A flat, largely nonpolar protein surface offers a binder little to hook into. The target here, a porin family protein from Undibacterium, posed that problem: its strands presented small aliphatic and aromatic side chains, bordered by polar loops, and a partner had to fit them closely while satisfying exposed hydrogen-bonding groups. Every structure and binding effect described here was computed, not measured.

Target sequence: MLKKVAVALTLVAAFASAQAQSNNAFYAGADIGNTKVDGLDSADKLSYGIFGGYKFNDNVAAELNVRHLAKWNSVNVSQTGLSVLGIVPVSKEFSVYGRLGYNNLSASASSGNTTVTASTSGALYGVGVNFQVNKEVGIRAEYQRPASDTKNFSVGVHYSF

Starting design, a 63-residue minibinder: DNFFGTPEGMILLILIVVLLYLVIKSENEPPEIFLRVEGDPDNEELIQEVLDIMRMMRRYHHQ

Modelled complex:
Amino acid sequence: MLKKVAVALTLVAAFASAQAQSNNAFYAGADIGNTKVDGLDSADKLSYGIFGGYKFNDNVAAELNVRHLAKWNSVNVSQTGLSVLGIVPVSKEFSVYGRLGYNNLSASASSGNTTVTASTSGALYGVGVNFQVNKEVGIRAEYQRPASDTKNFSVGVHYSF
Amino acid sequence: DNFFGTPEGMILLILIVVLLYLVIKSENEPPEIFLRVEGDPDNEELIQEVLDIMRMMRRYHHQ
């Protein structure tokens, strides 16, 4: 599994390099938001992260992301994800999209010289809206389920090149 | 002229197939949690705190 993911990522990177000259298909951005976990402290937890991806056409993109998802006491939770986005243009500037992906959630804490890390991987779902300020710059809002009992809402900006 | 006959289309198809496989597997199998402890393993409270948060984030819902 790991070798197959590495091969797929290598092929995407090689293909992305070949396409970089033609159509502003690459994009990168950052987001900020909040995370809730059912049954934990109900106060929203700050999330923030960066993402980058490739838009194959007006309807499909692939995206990688890394995100600080939440912190409870001394436990930091981070997310690394790989997704495919299905995009439905609603107007020239607005689109709605769905996300299907796979992500790793890593919870880590340290006390003294001891570090404890727990991780799990699973399906990643999301839905969102995007507004293009111009050809290069967009703003999006997204609701995600990184895990079955974990919710994230984020607002992000991205730049296409 | 077939999108899936192009390099872009082949990469996208492979990605979709891989993602669908992982998603279906994830939804049909119990989640696995991998634990790593570095340093003094006698810190049971820290270990349990981390595990409790992880389990709350991803509870198994058998259907």

In the starting model, the binder's first helix lay across the target's strands, and a short binder strand paired with the target's backbone from Thr115 to Ser119. A second helix ran from around target Val116 toward the loop holding target Asp149. Each round mutated the working design, the best so far, and was compared with it.

Round 1 introduced Leu15Tyr+Arg36Tyr, a pair predicted to be tolerated. In the first helix, Leu15 had rested on target Leu82 and Val84. Tyrosine traded Leu82 for Ala62 and Ser83, and hydrogen-bonded to the backbone of target Glu63 and Ser83. Strand position 36 kept its pairing with target Thr117, which used only backbone atoms. The new contacts brought no net gain, and the starting design was kept.

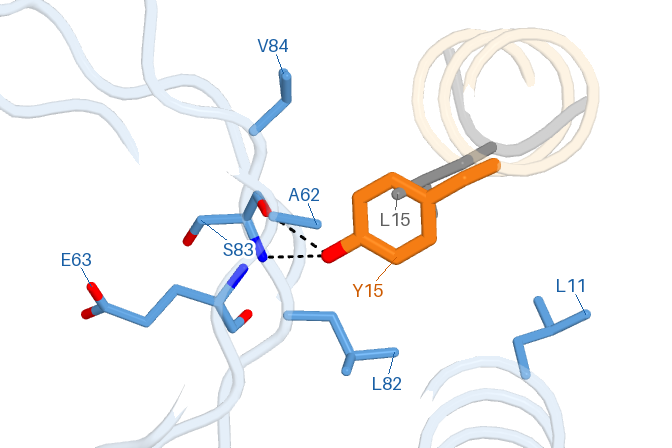
Leu15Tyr near target Ala62, Glu63, Leu82, Ser83 and Val84, with the old side chain gray, the new one orange and target residues blue. The close-ups each come from a single predicted structure, whose polar contacts are dashed; some don't hold up in repeat predictions, and the text doesn't count them.

With Met54Ile+Arg58Ile in round 2, predicted affinity was higher. Both positions lay in the second helix. Met54 had spread over target Ser106, Ala107 and Ala118 through Thr120, whereas isoleucine settled against Leu105 and Thr120. Arg58 had hydrogen-bonded to the backbone of target Ser121, while Ile58 only grazed the surface, and binder Arg59 also lost hydrogen bonds. The contacts alone did not explain the gain, though compact nonpolar side chains may have cost less to immobilize and desolvate. This became the working design.

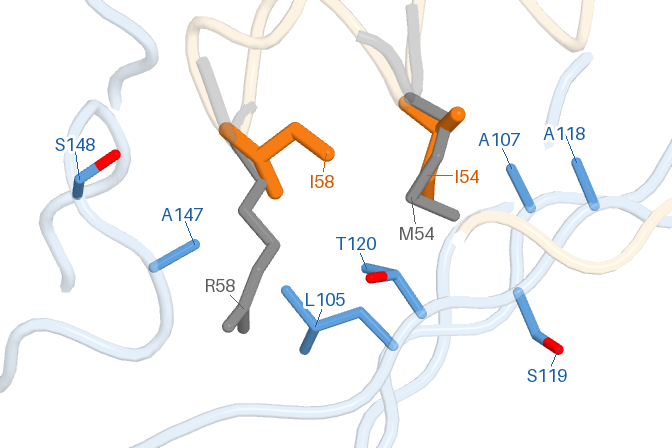
Met54Ile+Arg58Ile with target Leu105, Ala107, Thr120, Ala147 and Ser148.

Leu35Ile+Arg36Tyr, in round 3, left predicted affinity essentially unchanged. Either side chain at strand position 35 merely brushed target Val116 through Ala118, and position 36 again held its backbone pairing. Binder Arg59 lost its salt bridge to target Asp149 without evident net cost. The pair was not adopted.

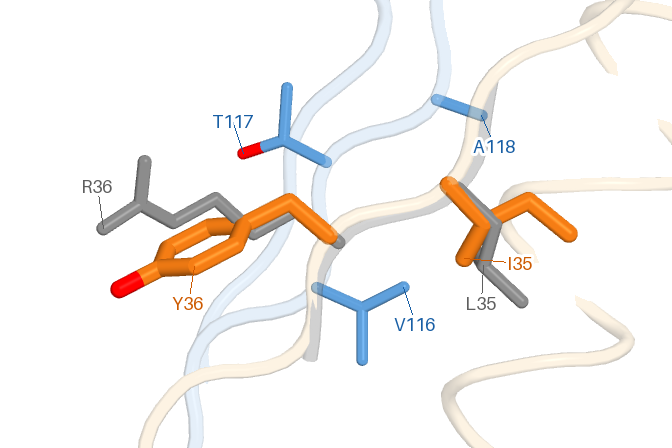
Leu35Ile+Arg36Tyr beside target Val116, Thr117 and Ala118.

In round 4, Glu27Tyr+Glu32Asp was predicted to impair binding and was discarded. Glu27, in the first helix, had leaned on target Tyr125 and hydrogen-bonded to it, but the replacement tyrosine found no stable contact. Loop residue 32 kept its backbone bond to target Thr120. Losing a carboxylate well suited to a tyrosine hydroxyl was thus the likelier cause.

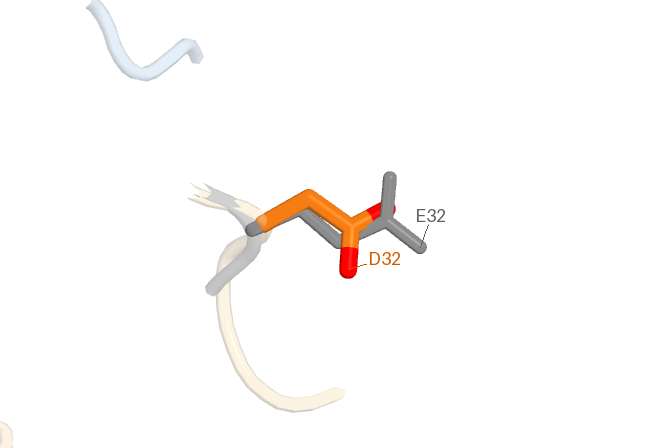
Glu32Asp, with no target residue near enough to be drawn.

Round 5 tested Leu15Phe+Arg36Leu, which was predicted to be tolerated. Phenylalanine covered the same target patch as leucine, Ala62, Leu82 and Val84, and added Ser83. Leu36 still paired with target Thr117. Position 15 apparently accepted aliphatic and aromatic bulk alike, and the working design stayed as it was.

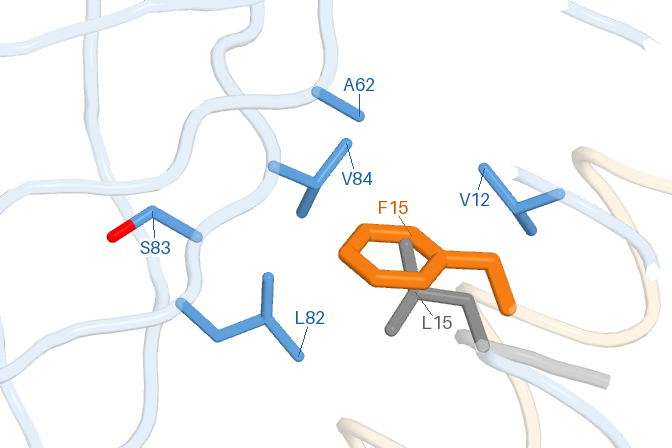
Leu15Phe among target Ala62, Leu82, Ser83 and Val84.

Predicted affinity was lower for round 6's Leu22Lys+Arg36Lys+Ile47Phe. Lys22 still lay against target Tyr102, but brought a charge to a contact that had been nonpolar. In the second helix, Ile47 had fitted against target Val116, which phenylalanine scarcely reached. Either mutation seemed a more plausible culprit than Lys36, which preserved the strand pairing. None was kept.

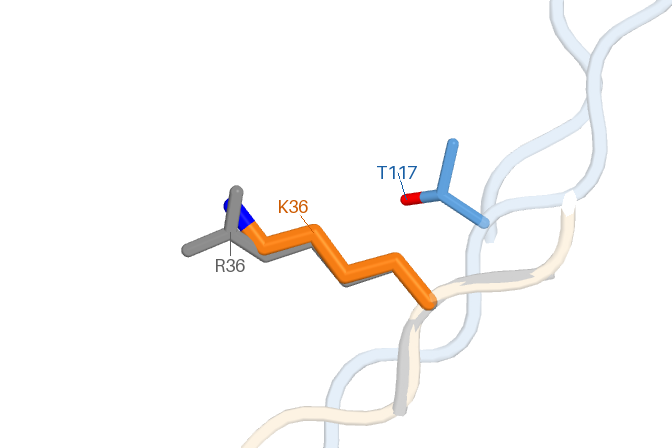
Arg36Lys next to target Thr117.

Glu8Asp+Tyr60His, in round 7, was predicted to be advantageous. Early in the first helix, Glu8 had lain against target Tyr54 and Phe56. The shorter aspartate hydrogen-bonded to Tyr54, and binder Ile11 gained contact with target Phe56. In the binder's tail, Tyr60 had made no lasting contact, whereas histidine nestled against target Asp149 and hydrogen-bonded to it. Either end of the interface could have supplied the gain, and both mutations were carried forward.

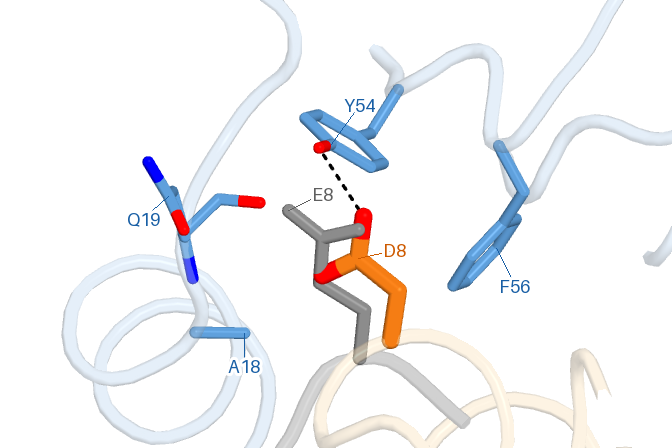
Glu8Asp with target Ala18, Gln19, Tyr54 and Phe56.

Round 8 brought Phe34His+Leu46Glu, predicted to be damaging. Strand position 34 retained its backbone pairing with target Ser119. Leu46, in the second helix, had covered target Ala109 through Ser111, Thr114 and Val116. Glutamate kept part of that footprint and hydrogen-bonded to the backbone of target Ser110 and Ser111, but these bonds may not have repaid the cost of drawing a charge out of water. The variant was dropped.

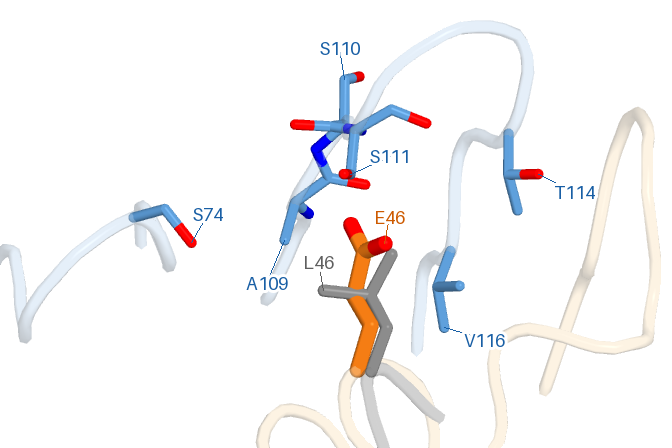
Leu46Glu with target Ala109, Ser110, Ser111, Thr114 and Val116.

In round 9, Leu13Lys+Tyr21Lys+Ile24Tyr was predicted to improve binding. None of these first-helix positions held a steady target contact before or after, and the only addition was binder Ser26 packing against target Ala123. The interface therefore explained little, although more polar residues may have better suited the helix's exposed side. All three entered the working design.

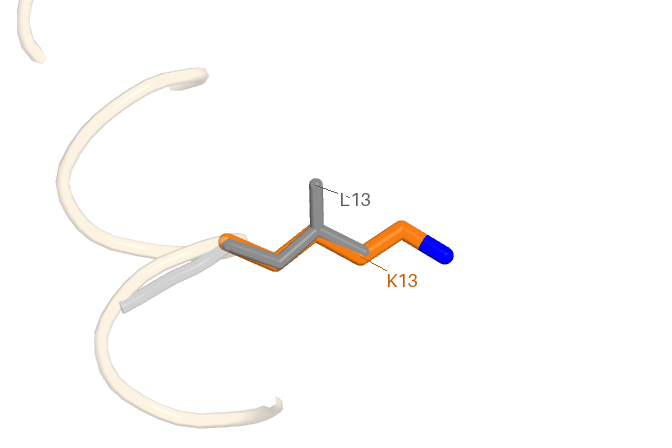
Leu13Lys, with no target residue within drawing range.

Predicted affinity was much lower with Leu22Ile+Ser26Asn+Phe34Leu in round 10. Yet Ile22 still met target Tyr102, Asn26 kept serine's packing on target Gly122 and Ala123 and its bond to the Ala123 backbone, and Leu34 stayed paired with target Ser119. Only binder Val23's contact with target Ala123 disappeared. Crowding by the larger asparagine was conceivable, but the contacts did not account for so large a drop. The set was rejected.

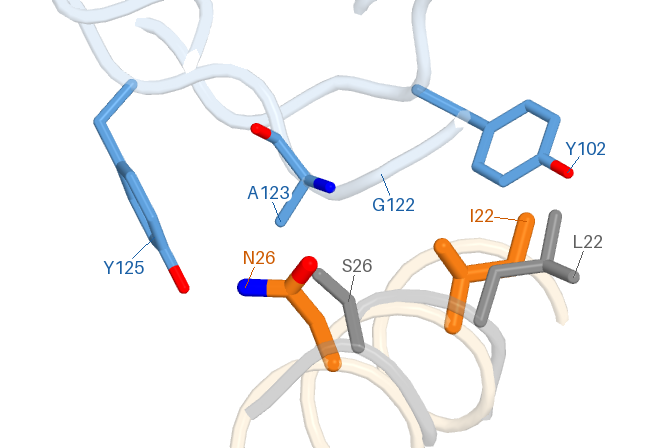
Leu22Ile+Ser26Asn with target Tyr102, Gly122, Ala123 and Tyr125.

Asp8Glu+Ile58Arg+His60Pro, in round 11, was predicted to impair binding. Asp8 had by then been hydrogen-bonding to target Gln19 as well as Tyr54, and glutamate made neither bond. Proline, which lacks a backbone NH, gave up histidine's hold on target Asp149. Arg58 gained a hydrogen bond to target Thr120, apparently too little to compensate, and the working design stood.

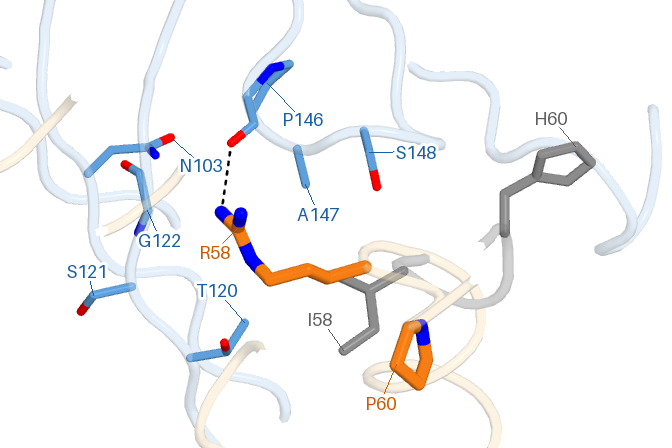
Ile58Arg+His60Pro with target Thr120, Ser121, Ala147 and Ser148.

Round 12 combined Phe3Met+Met57Ala and was predicted to be severely damaging. The variant could not be placed reliably on the target and was discarded. Phe3, in the opening loop, had rested on target Phe56. Met57, in the second helix, had packed against target Val37, Val77 and Thr150 while its backbone bonded to Asp149 and Thr150. Alanine presumably left that space unfilled, though the loss of Phe3's ring could also have mattered.

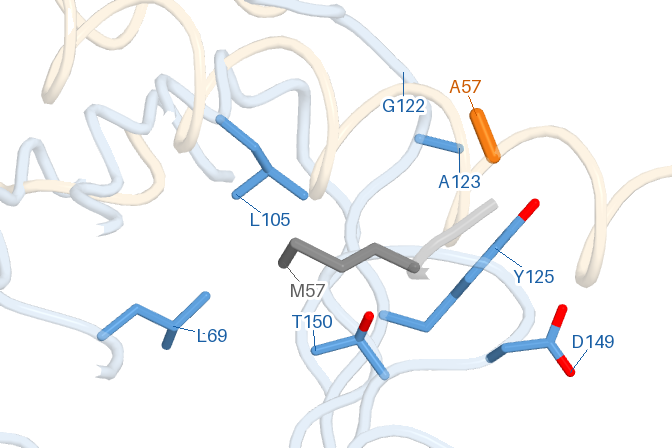
Met57Ala laid onto the earlier design's pose, with target Leu69, Leu105, Asp149 and Thr150.

For Leu46Tyr+Ile53Leu in round 13, predicted affinity was far lower, again without a trustworthy bound arrangement. Leu46 had occupied the patch around target Ala109 and Val116, and Ile53, further along the same helix, had fitted against target Leu40, Trp72 and Val75. An oversized ring or altered branching might have unseated the helix. Neither mutation was retained.

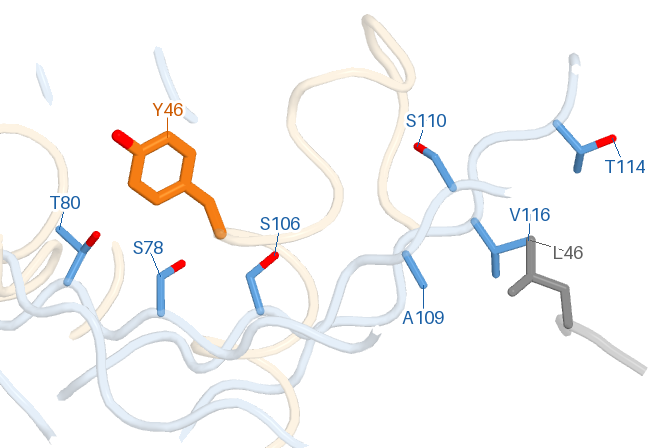
Leu46Tyr laid onto the earlier design's pose, with target Ala109, Ser110, Thr114 and Val116.

Round 14's Asp8Met+Leu22Met+Ile58Asn was predicted to be damaging and was set aside. Met8 touched target Tyr54 and Phe56 but could not reproduce aspartate's hydrogen bonds. Met22 remained on target Tyr102, and Asn58 formed new bonds to target Ser148. As in round 11, added polar contacts at position 58 did not rescue a variant lacking Asp8.

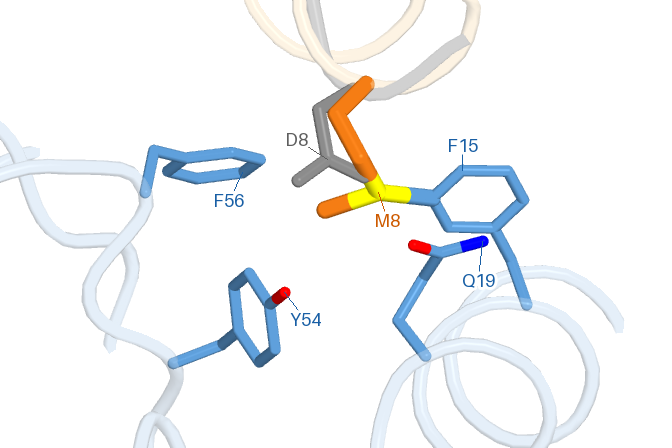
Asp8Met with target Phe15, Gln19, Tyr54 and Phe56.

In round 15, Val50Leu+Met57Ala was predicted to impair binding severely, leaving no dependable model of the complex, and was rejected. Val50 had sat among target Val75, Ala107, Val116 and Ala118, where leucine may have been too large. Ala57 had now appeared in two such collapses, which cast suspicion on it, although it was never tested alone.

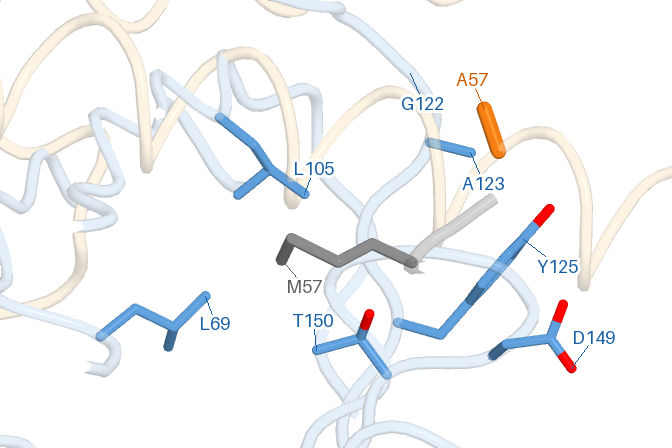
Met57Ala laid onto the earlier design's pose, near target Leu69, Leu105, Asp149 and Thr150.

Met57Leu+His60Ser, in round 16, left predicted affinity about level. Leu57 packed against target Trp72 and Val77 and preserved the backbone bonds to Asp149 and Thr150, suggesting that the position needed nonpolar bulk more than methionine itself. Ser60 only skimmed target Asp149, so histidine's contacts seemed dispensable in this setting. The working design was unchanged.

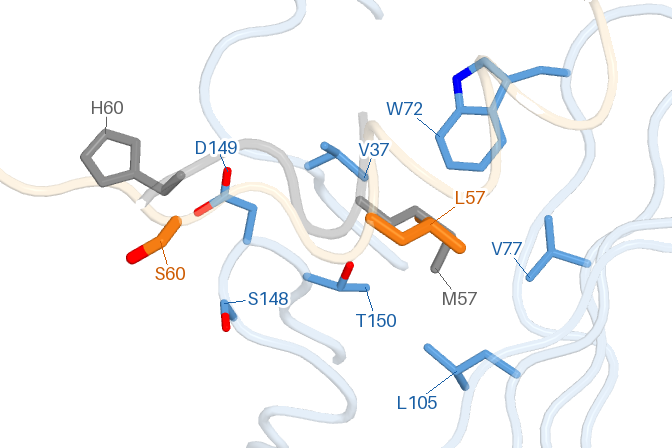
Met57Leu+His60Ser with target Val37, Trp72, Val77, Asp149 and Thr150.

The best design overall came from round 9 and carried Glu8Asp+Leu13Lys+Tyr21Lys+Ile24Tyr+Met54Ile+Arg58Ile+Tyr60His. Its predicted affinity was much higher than that of the start, and its interface was modelled with confidence.

Final design: DNFFGTPDGMILKILIVVLLKLVYKSENEPPEIFLRVEGDPDNEELIQEVLDIIRMMIRHHHQ

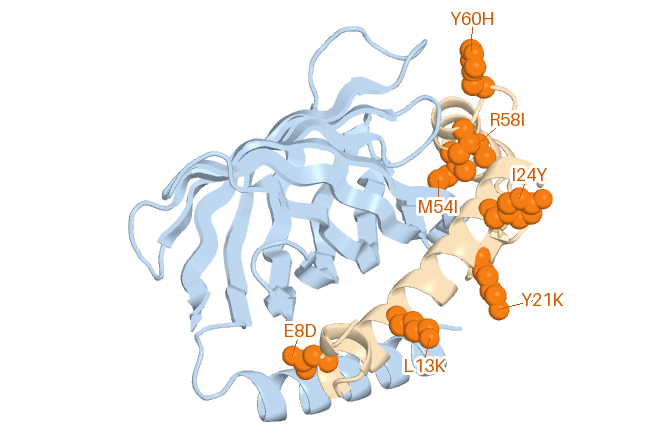
The whole final complex, with the target pale blue, the binder pale orange and side chains that differ from the start as orange spheres.

Against this target, the predictions favored a closely fitted nonpolar face on the binder's second helix: Leu46, Ile47 and Val50 around target Val116, Ile53 against target Trp72 and Val75, isoleucine at 54 and 58, and methionine or leucine at 57. On the first helix, they favored leucine or an aromatic ring at 15 and Leu22 against target Tyr102, supported by well-placed polar groups: Asp8 toward target Gln19 and Tyr54, a small Ser26 at target Ala123, and Glu27 toward target Tyr125. Lysines were accommodated on that helix's exposed side. The binder's strand bonded through its backbone and accepted varied side chains at 36, although both variants replacing Phe34 fared worse.

Because mutations came in groups, these preferences remained inferences. The predictions argued against shrinking position 57 to alanine, enlarging 46, 47 or 50, adding charge at 22 or 46, and giving up the carboxylates of Asp8 and Glu27.